# Reading a minibinder's interface with a DUF4864 protein

The target is a DUF4864 domain-containing protein from Paracoccaceae: MRNFLFILCLALAPLGAAAQERLDPNPEIRGVIQNQLDAFSTGNVFTAWTFASPTIQDMFGDAMTFGTMVERGYPMVWQPGETTFLGLRQEGGRLLQQVQIVDPTGRPHLLAYDMVQIDGDWRIAGVTVLRGQGVGA

The starting design is a 64-residue minibinder: SENPIQRIVREEPHLVRPLLVLFLRKNPEIGVEVGDMDAEEVDEVILKLYEEYPEPFEKILNKQ

Computed backbone of the complex, before any changes:
Amino acid sequence: MRNFLFILCLALAPLGAAAQERLDPNPEIRGVIQNQLDAFSTGNVFTAWTFASPTIQDMFGDAMTFGTMVERGYPMVWQPGETTFLGLRQEGGRLLQQVQIVDPTGRPHLLAYDMVQIDGDWRIAGVTVLRGQGVGA
Amino acid sequence: SENPIQRIVREEPHLVRPLLVLFLRKNPEIGVEVGDMDAEEVDEVILKLYEEYPEPFEKILNKQ
């Protein structure tokens, strides 16, 4: 492949400057997220806390305080129903796993999990609840 | 100039909701329910609360 053709493709990259880089699925990232959701669903707040990033752990200080934060701030994560892993993407230094979770009332929520790797282990740095498009099927 | 909450919303959006929940836990007289909010609603609420109560927020930020 001629290098100037790749340079031309990179020169067109500004047309997608607002677009995130889509990545192949990562089973380790999915496993960490699923393990935390499973821990919440069984009431194991201590295990769920171990998947949080050091920043989140330091912010709340202990597993019980962290668990209360999730219960009050993320009820769809606290009692998760059906979980669907969507795209994984890189955005401005952030690694985002998109996940749809159905809450106990049957309402779907679209979430973005900020993932970081600490000493080779994947951790959850935070979760953003995205505005749904609101159009039911 | 940009205040500290505006910077977090822009640079570390994953921390905004945990920070808001922590603030509300420390200030329970402020009756705000977070669980039904999306990220845009959370951003609006935390920015408004910072303007009204900058010192309690800054205590949390300085301890972190």

The binder's second helix lies across a largely hydrophobic target patch formed by Thr55, Ile56, Phe60 and Met69, and also reaches Gly73 and Tyr74. The start of its third helix and the preceding loop meet target Val129 and Arg131. All structures and binding effects here are computed, not measured.

## 1. R17Q and P56N

Would you keep this mutant or drop it? Drop it; predicted binding suffers greatly. Binder Arg17 hydrogen-bonds to the backbone of target Gly73 and lies against Tyr74 and Val129, while binder Pro56 has no lasting contact. The mutant cannot be placed reliably. Losing arginine is the likelier cause, though the replacements are not separated.

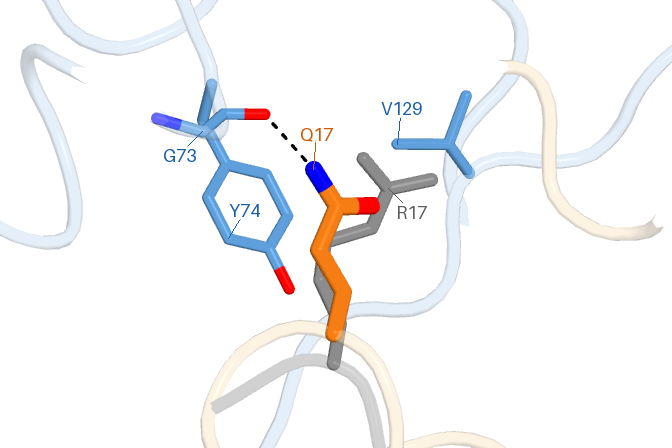
R17Q beside target Gly73, Tyr74 and Val129, with the old side chain gray, the new one orange and target residues blue. Here and below, any dashes link polar atoms that lie close in one sampled model; a bond that most other predictions lack is treated as absent in the text.

## 2. E33D

Which way does E33D move binding? Neither way, by prediction. Both acidic side chains sit in a binder loop without steadily engaging the target.

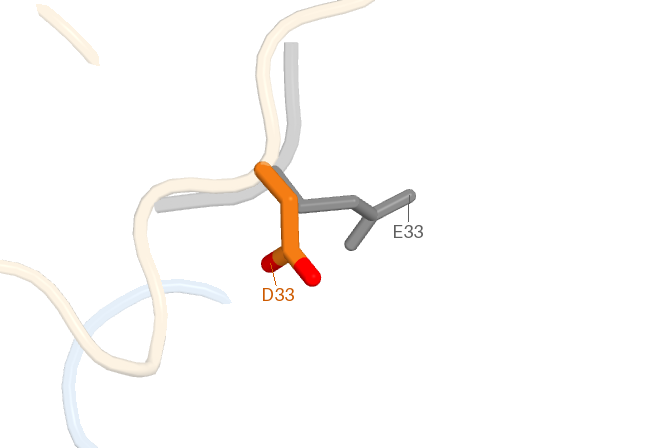
E33D, with no target residue close enough to draw.

## 3. R17P

Would R17P hurt how this binder sticks? Yes, it is predicted to hurt badly, and no dependable binding arrangement emerges. Proline lacks arginine's reach toward target Gly73 and Tyr74, and probably also distorts the binder's second helix.

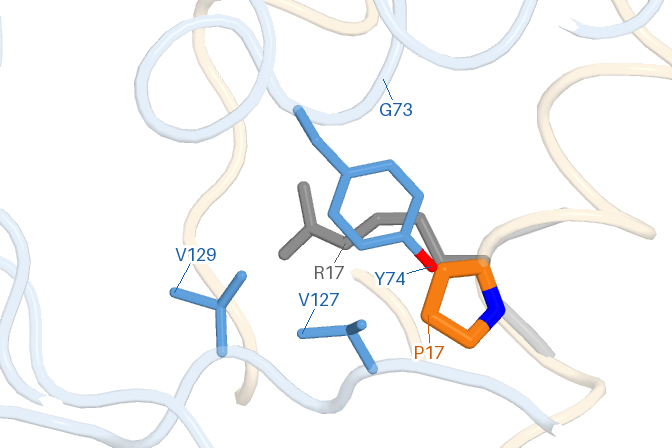
R17P laid onto the earlier design's pose, near target Gly73, Tyr74, Val127 and Val129.

## 4. L15F

Is L15F worth synthesizing for tighter binding? No, it is expected to bind far worse. Binder Leu15 rests against target Thr55, but the mutant's placement is uncertain. A bulky, rigid ring may not fit where leucine does.

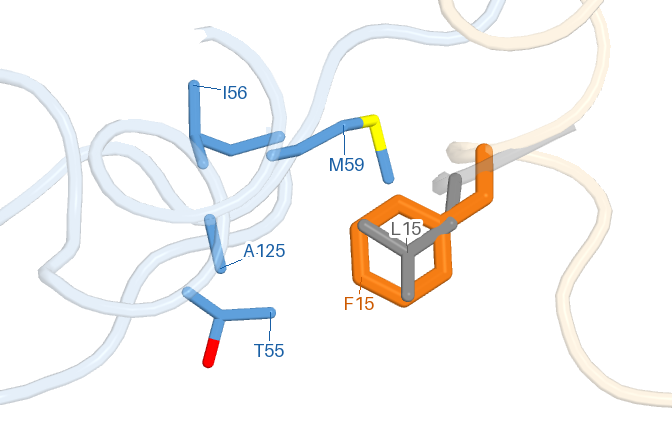
L15F near target Thr55, Ile56, Met59 and Ala125.

## 5. H14F and R17K

Would you keep this pair? Either way; predicted binding hardly shifts, so the starting design remains the running best. Binder His14 touches target Asp114, Ala125 and Gly126; phenylalanine leaves Ala125 but spreads across the strands, reaching Leu96, Ala112 and Thr128. Binder Lys17 loses target Val129 but preserves the Gly73 hydrogen bond and Tyr74 contact. Lysine seems a workable substitute, although opposing effects could cancel.

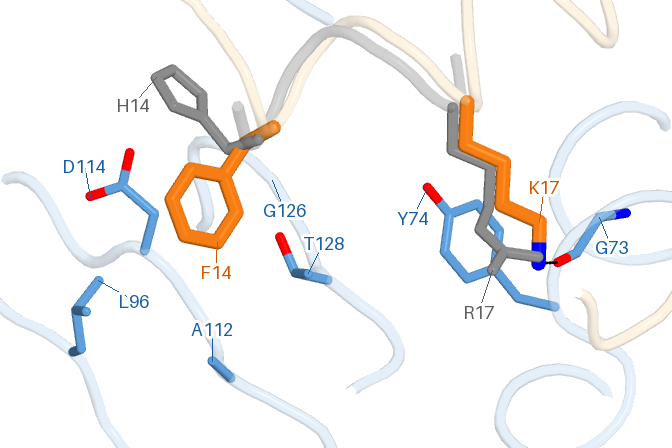
H14F and R17K among target Gly73, Tyr74, Leu96, Ala112, Asp114, Gly126 and Thr128.

## 6. L15A and R25F

In which direction does this pair send binding? Steeply downward, as modelled. Binder Leu15 and Arg25 touch target Thr55 and Thr65, respectively, while the mutant has no trustworthy fit. Alanine may leave a gap, but phenylalanine could share the blame.

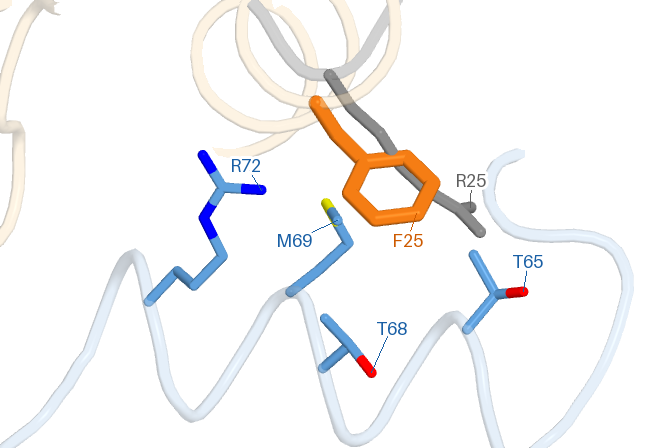
R25F near target Thr65, Thr68, Met69 and Arg72.

## 7. D38K

Would D38K weaken the binder's hold? Yes, it is predicted to. Asp38, in a binder loop, forms a salt bridge with target Arg131. Lysine still touches that arginine, and binder Val34 gains contact with target Gly73, but trading attraction for like charges probably costs more.

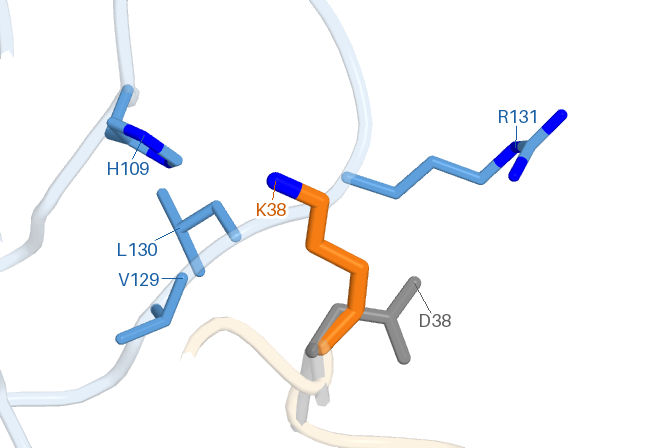
D38K near target His109, Val129, Leu130 and Arg131.

## 8. R25E

Is R25E worth making for a tighter grip? Yes, predicted binding is far better, and this becomes the running best. Binder Arg25 lies against target Thr65, whereas glutamate only grazes Thr68, Met69 and Arg72. However, target Arg72 now meets binder Val21 and Leu24 and hydrogen-bonds to the backbone of binder Val32. Removing a nearby positive charge plausibly lets it settle against the binder.

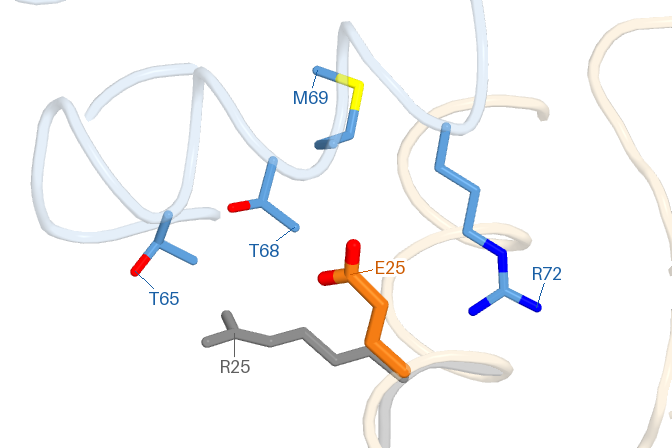
R25E near target Thr65, Thr68, Met69 and Arg72.

## 9. V34P and V45E

Should this mutant stay or go? Either way; computed binding is similar, and neither replacement is carried forward. Binder loop position 34 skims target Arg72 and Gly73 with either side chain, and position 45, in the third helix, stays unengaged. A new backbone hydrogen bond between binder Gly35 and target Arg72 brings no evident benefit.

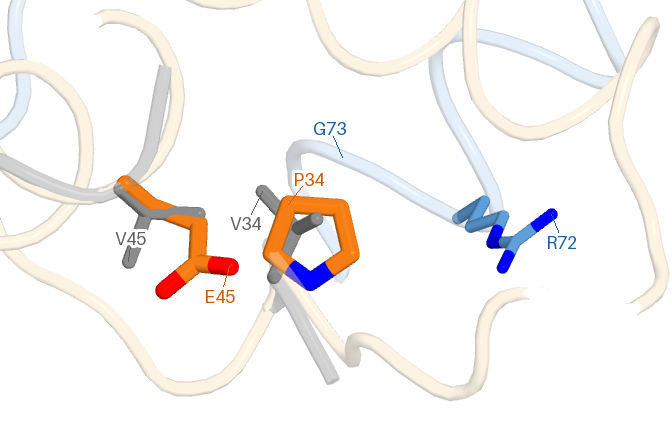
V34P and V45E, with target Arg72 and Gly73.

## 10. N3T

Does binding rise or fall with N3T? No real change is predicted. Neither asparagine nor threonine holds onto the target from this loop near the binder's amino terminus.

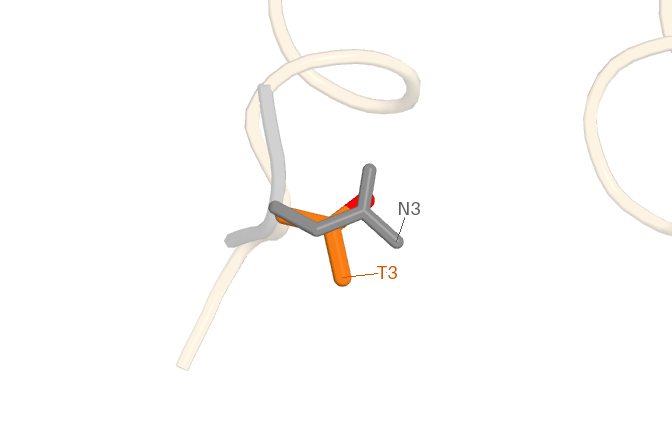
N3T, with no target residue near enough to show.

## 11. R17H and L24I

Would these replacements harm binding? Yes, severely, according to the prediction. Binder Arg17 bonds to target Gly73, and binder Leu24 touches target Arg72; the mutant's contacts cannot be established. Histidine may be too short to replace arginine, though isoleucine could contribute.

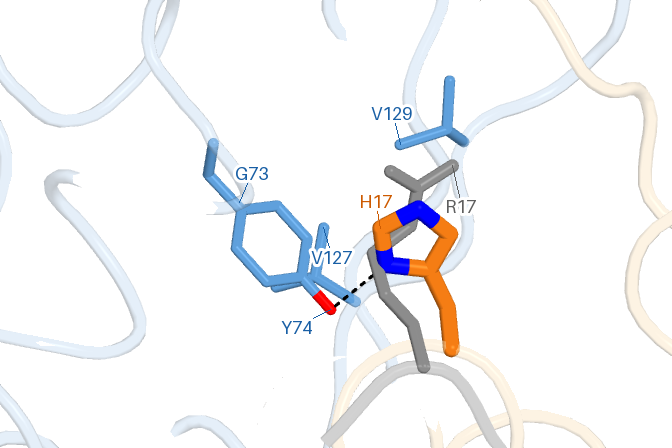
R17H near target Gly73, Tyr74, Val127 and Val129.

## 12. E25I and G31D

Does this pair merit synthesis for tighter binding? Yes, it is expected to bind better and becomes the running best. Where glutamate only brushes the surface, binder Ile25 nestles against target Thr68 and Met69. Binder Leu22 also gains target Met59, although binder Val21, Leu24 and Val32 lose their hold on target Arg72. Hydrophobic packing is a plausible explanation, but binder loop residue Asp31 may contribute despite having, like glycine, no steady contact.

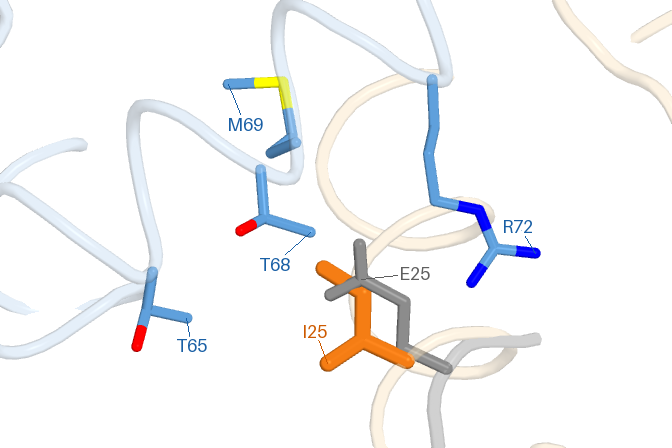
E25I near target Thr65, Thr68, Met69 and Arg72.

## 13. P13N

Would you keep P13N or drop it? Either way; modelled binding holds level, and the running best stands. Binder Pro13 grazes target Arg94 and Thr128, and asparagine only the latter. Binder His14 gains a hydrogen bond to target Arg94 without apparent payoff.

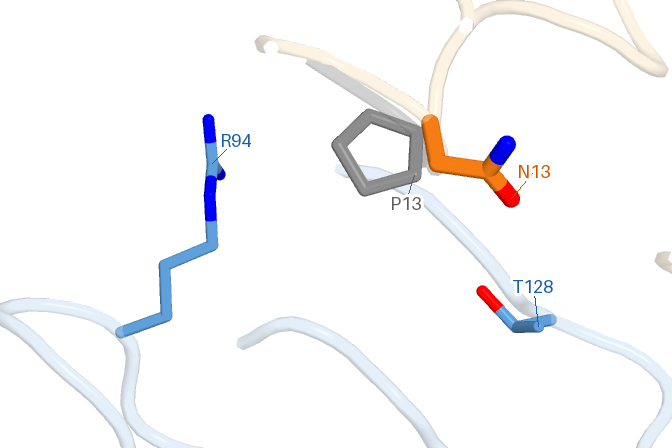
P13N near target Arg94 and Thr128.

## 14. R17L and L24K

Where does this pair take binding? Sharply downward, by prediction. Binder Leu17 keeps target Tyr74 but loses Val129 and the Gly73 hydrogen bond, which its side chain cannot donate. Binder Lys24 gives up a faint contact with target Arg72, and binder Leu15, Pro18 and Asp38 each lose some packing. The missing hydrogen bond may unsettle the interface, though lysine's share is unknown.

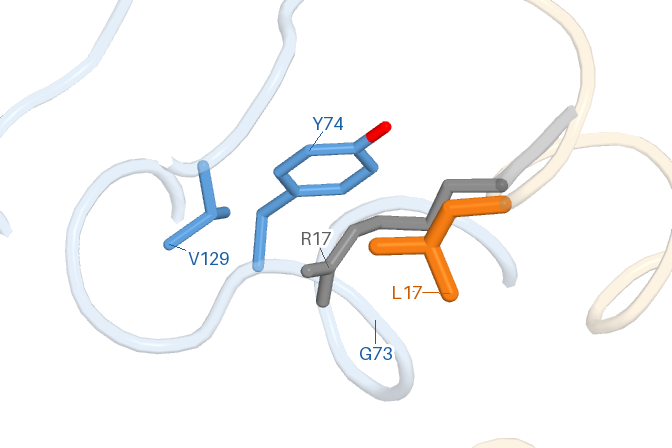
R17L near target Gly73, Tyr74 and Val129.

## 15. D38W

Would D38W hurt binding? No, little effect is predicted, and binder Asp38 stays. Tryptophan gives up the salt bridge but lies against target Leu130 as well as Arg131. That broader packing may compensate, without lysine's repulsion.

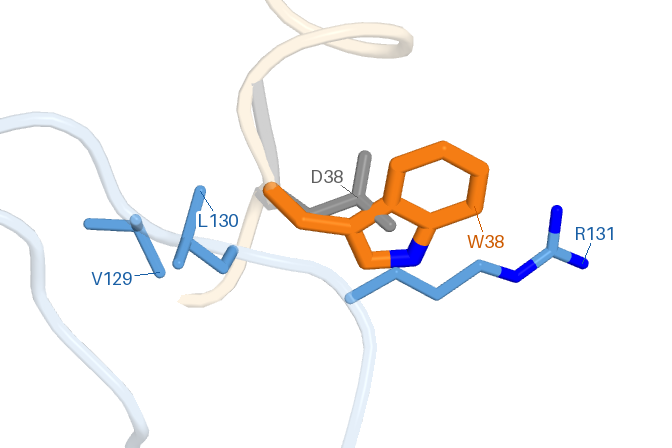
D38W near target Val129, Leu130 and Arg131.

## 16. I25V and V34M

Is this mutant worth making to improve affinity? No, its computed binding is much worse. Binder Val25 merely skims target Thr68 and Arg72, losing isoleucine's contact with Met69. Binder Met34 touches target Gly73 as valine does, but binder Arg17 loses its packing there. The shorter helix side chain or the larger loop residue could be responsible.

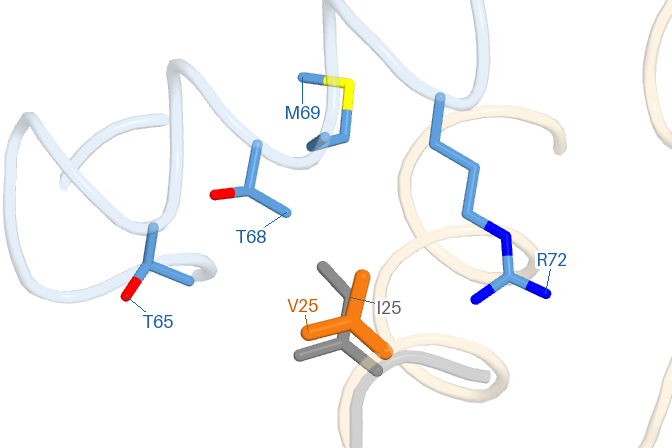
I25V near target Thr65, Thr68, Met69 and Arg72.

## 17. L22W and V34Y

Keep this pair or drop it? Drop it; predicted binding suffers heavily. Binder Trp22 retains target Phe60 but trades Met59 for Thr65. Binder Tyr34 exchanges contact with target Gly73 for a hydrogen bond to the Arg72 backbone. Despite new contacts elsewhere, binder Arg17 and Pro18 lose packing against target Gly73 and Ile56, respectively, suggesting that added bulk shifts the helix.

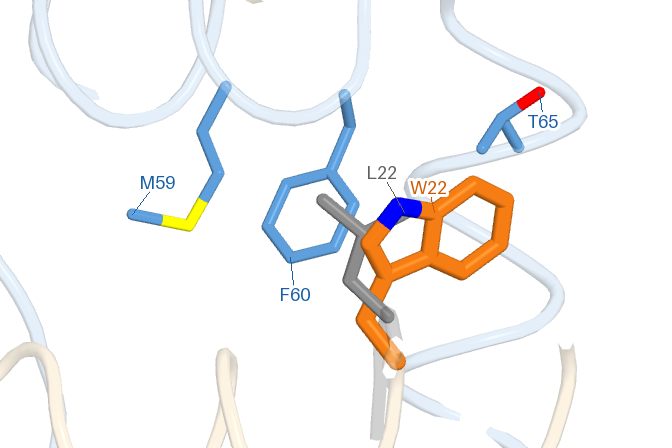
L22W near target Met59, Phe60 and Thr65.

## What this target wants

The best design carries R25I, reached through glutamate, and G31D, and is predicted to bind far better than the start: SENPIQRIVREEPHLVRPLLVLFLIKNPEIDVEVGDMDAEEVDEVILKLYEEYPEPFEKILNKQ

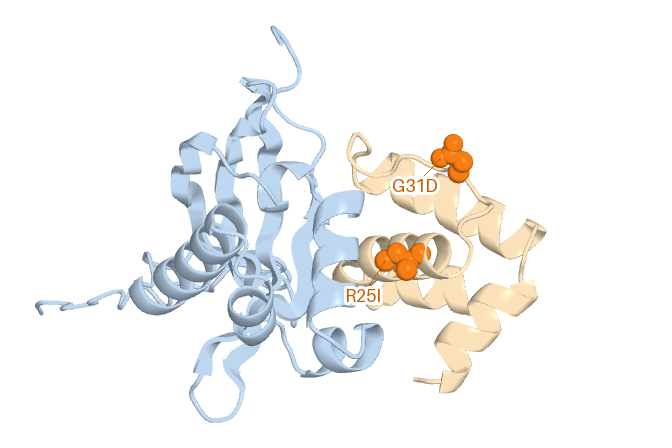
The final complex, with the target pale blue, the binder pale orange and side chains that differ from the start as orange spheres.

The predictions favor a binder helix whose Leu15, Pro18, Val21, Leu22 and Ile25 cover the target's hydrophobic patch around Ile56, Met59, Phe60 and Met69, while binder His14 meets the strands. Binder position 17 appears to need a long, positive hydrogen-bond donor for target Gly73: arginine, or possibly lysine. At binder position 25, near target Arg72, glutamate fares much better than arginine, and isoleucine paired with Asp31 better still.

Beyond that helix, binder Gly35 and Ala39 make backbone hydrogen bonds to target Arg72 and Val129, while binder Asp38 and Glu40 form salt bridges with target Arg131. Tryptophan is also tolerated at binder position 38.

On the binder, the predictions argue against positive charge at 25 or 38, phenylalanine at 15 and proline at 17. Paired replacements also caution, less conclusively, against other neutral residues at 17, smaller side chains at 15 or 25, and extra bulk at 22 or 34.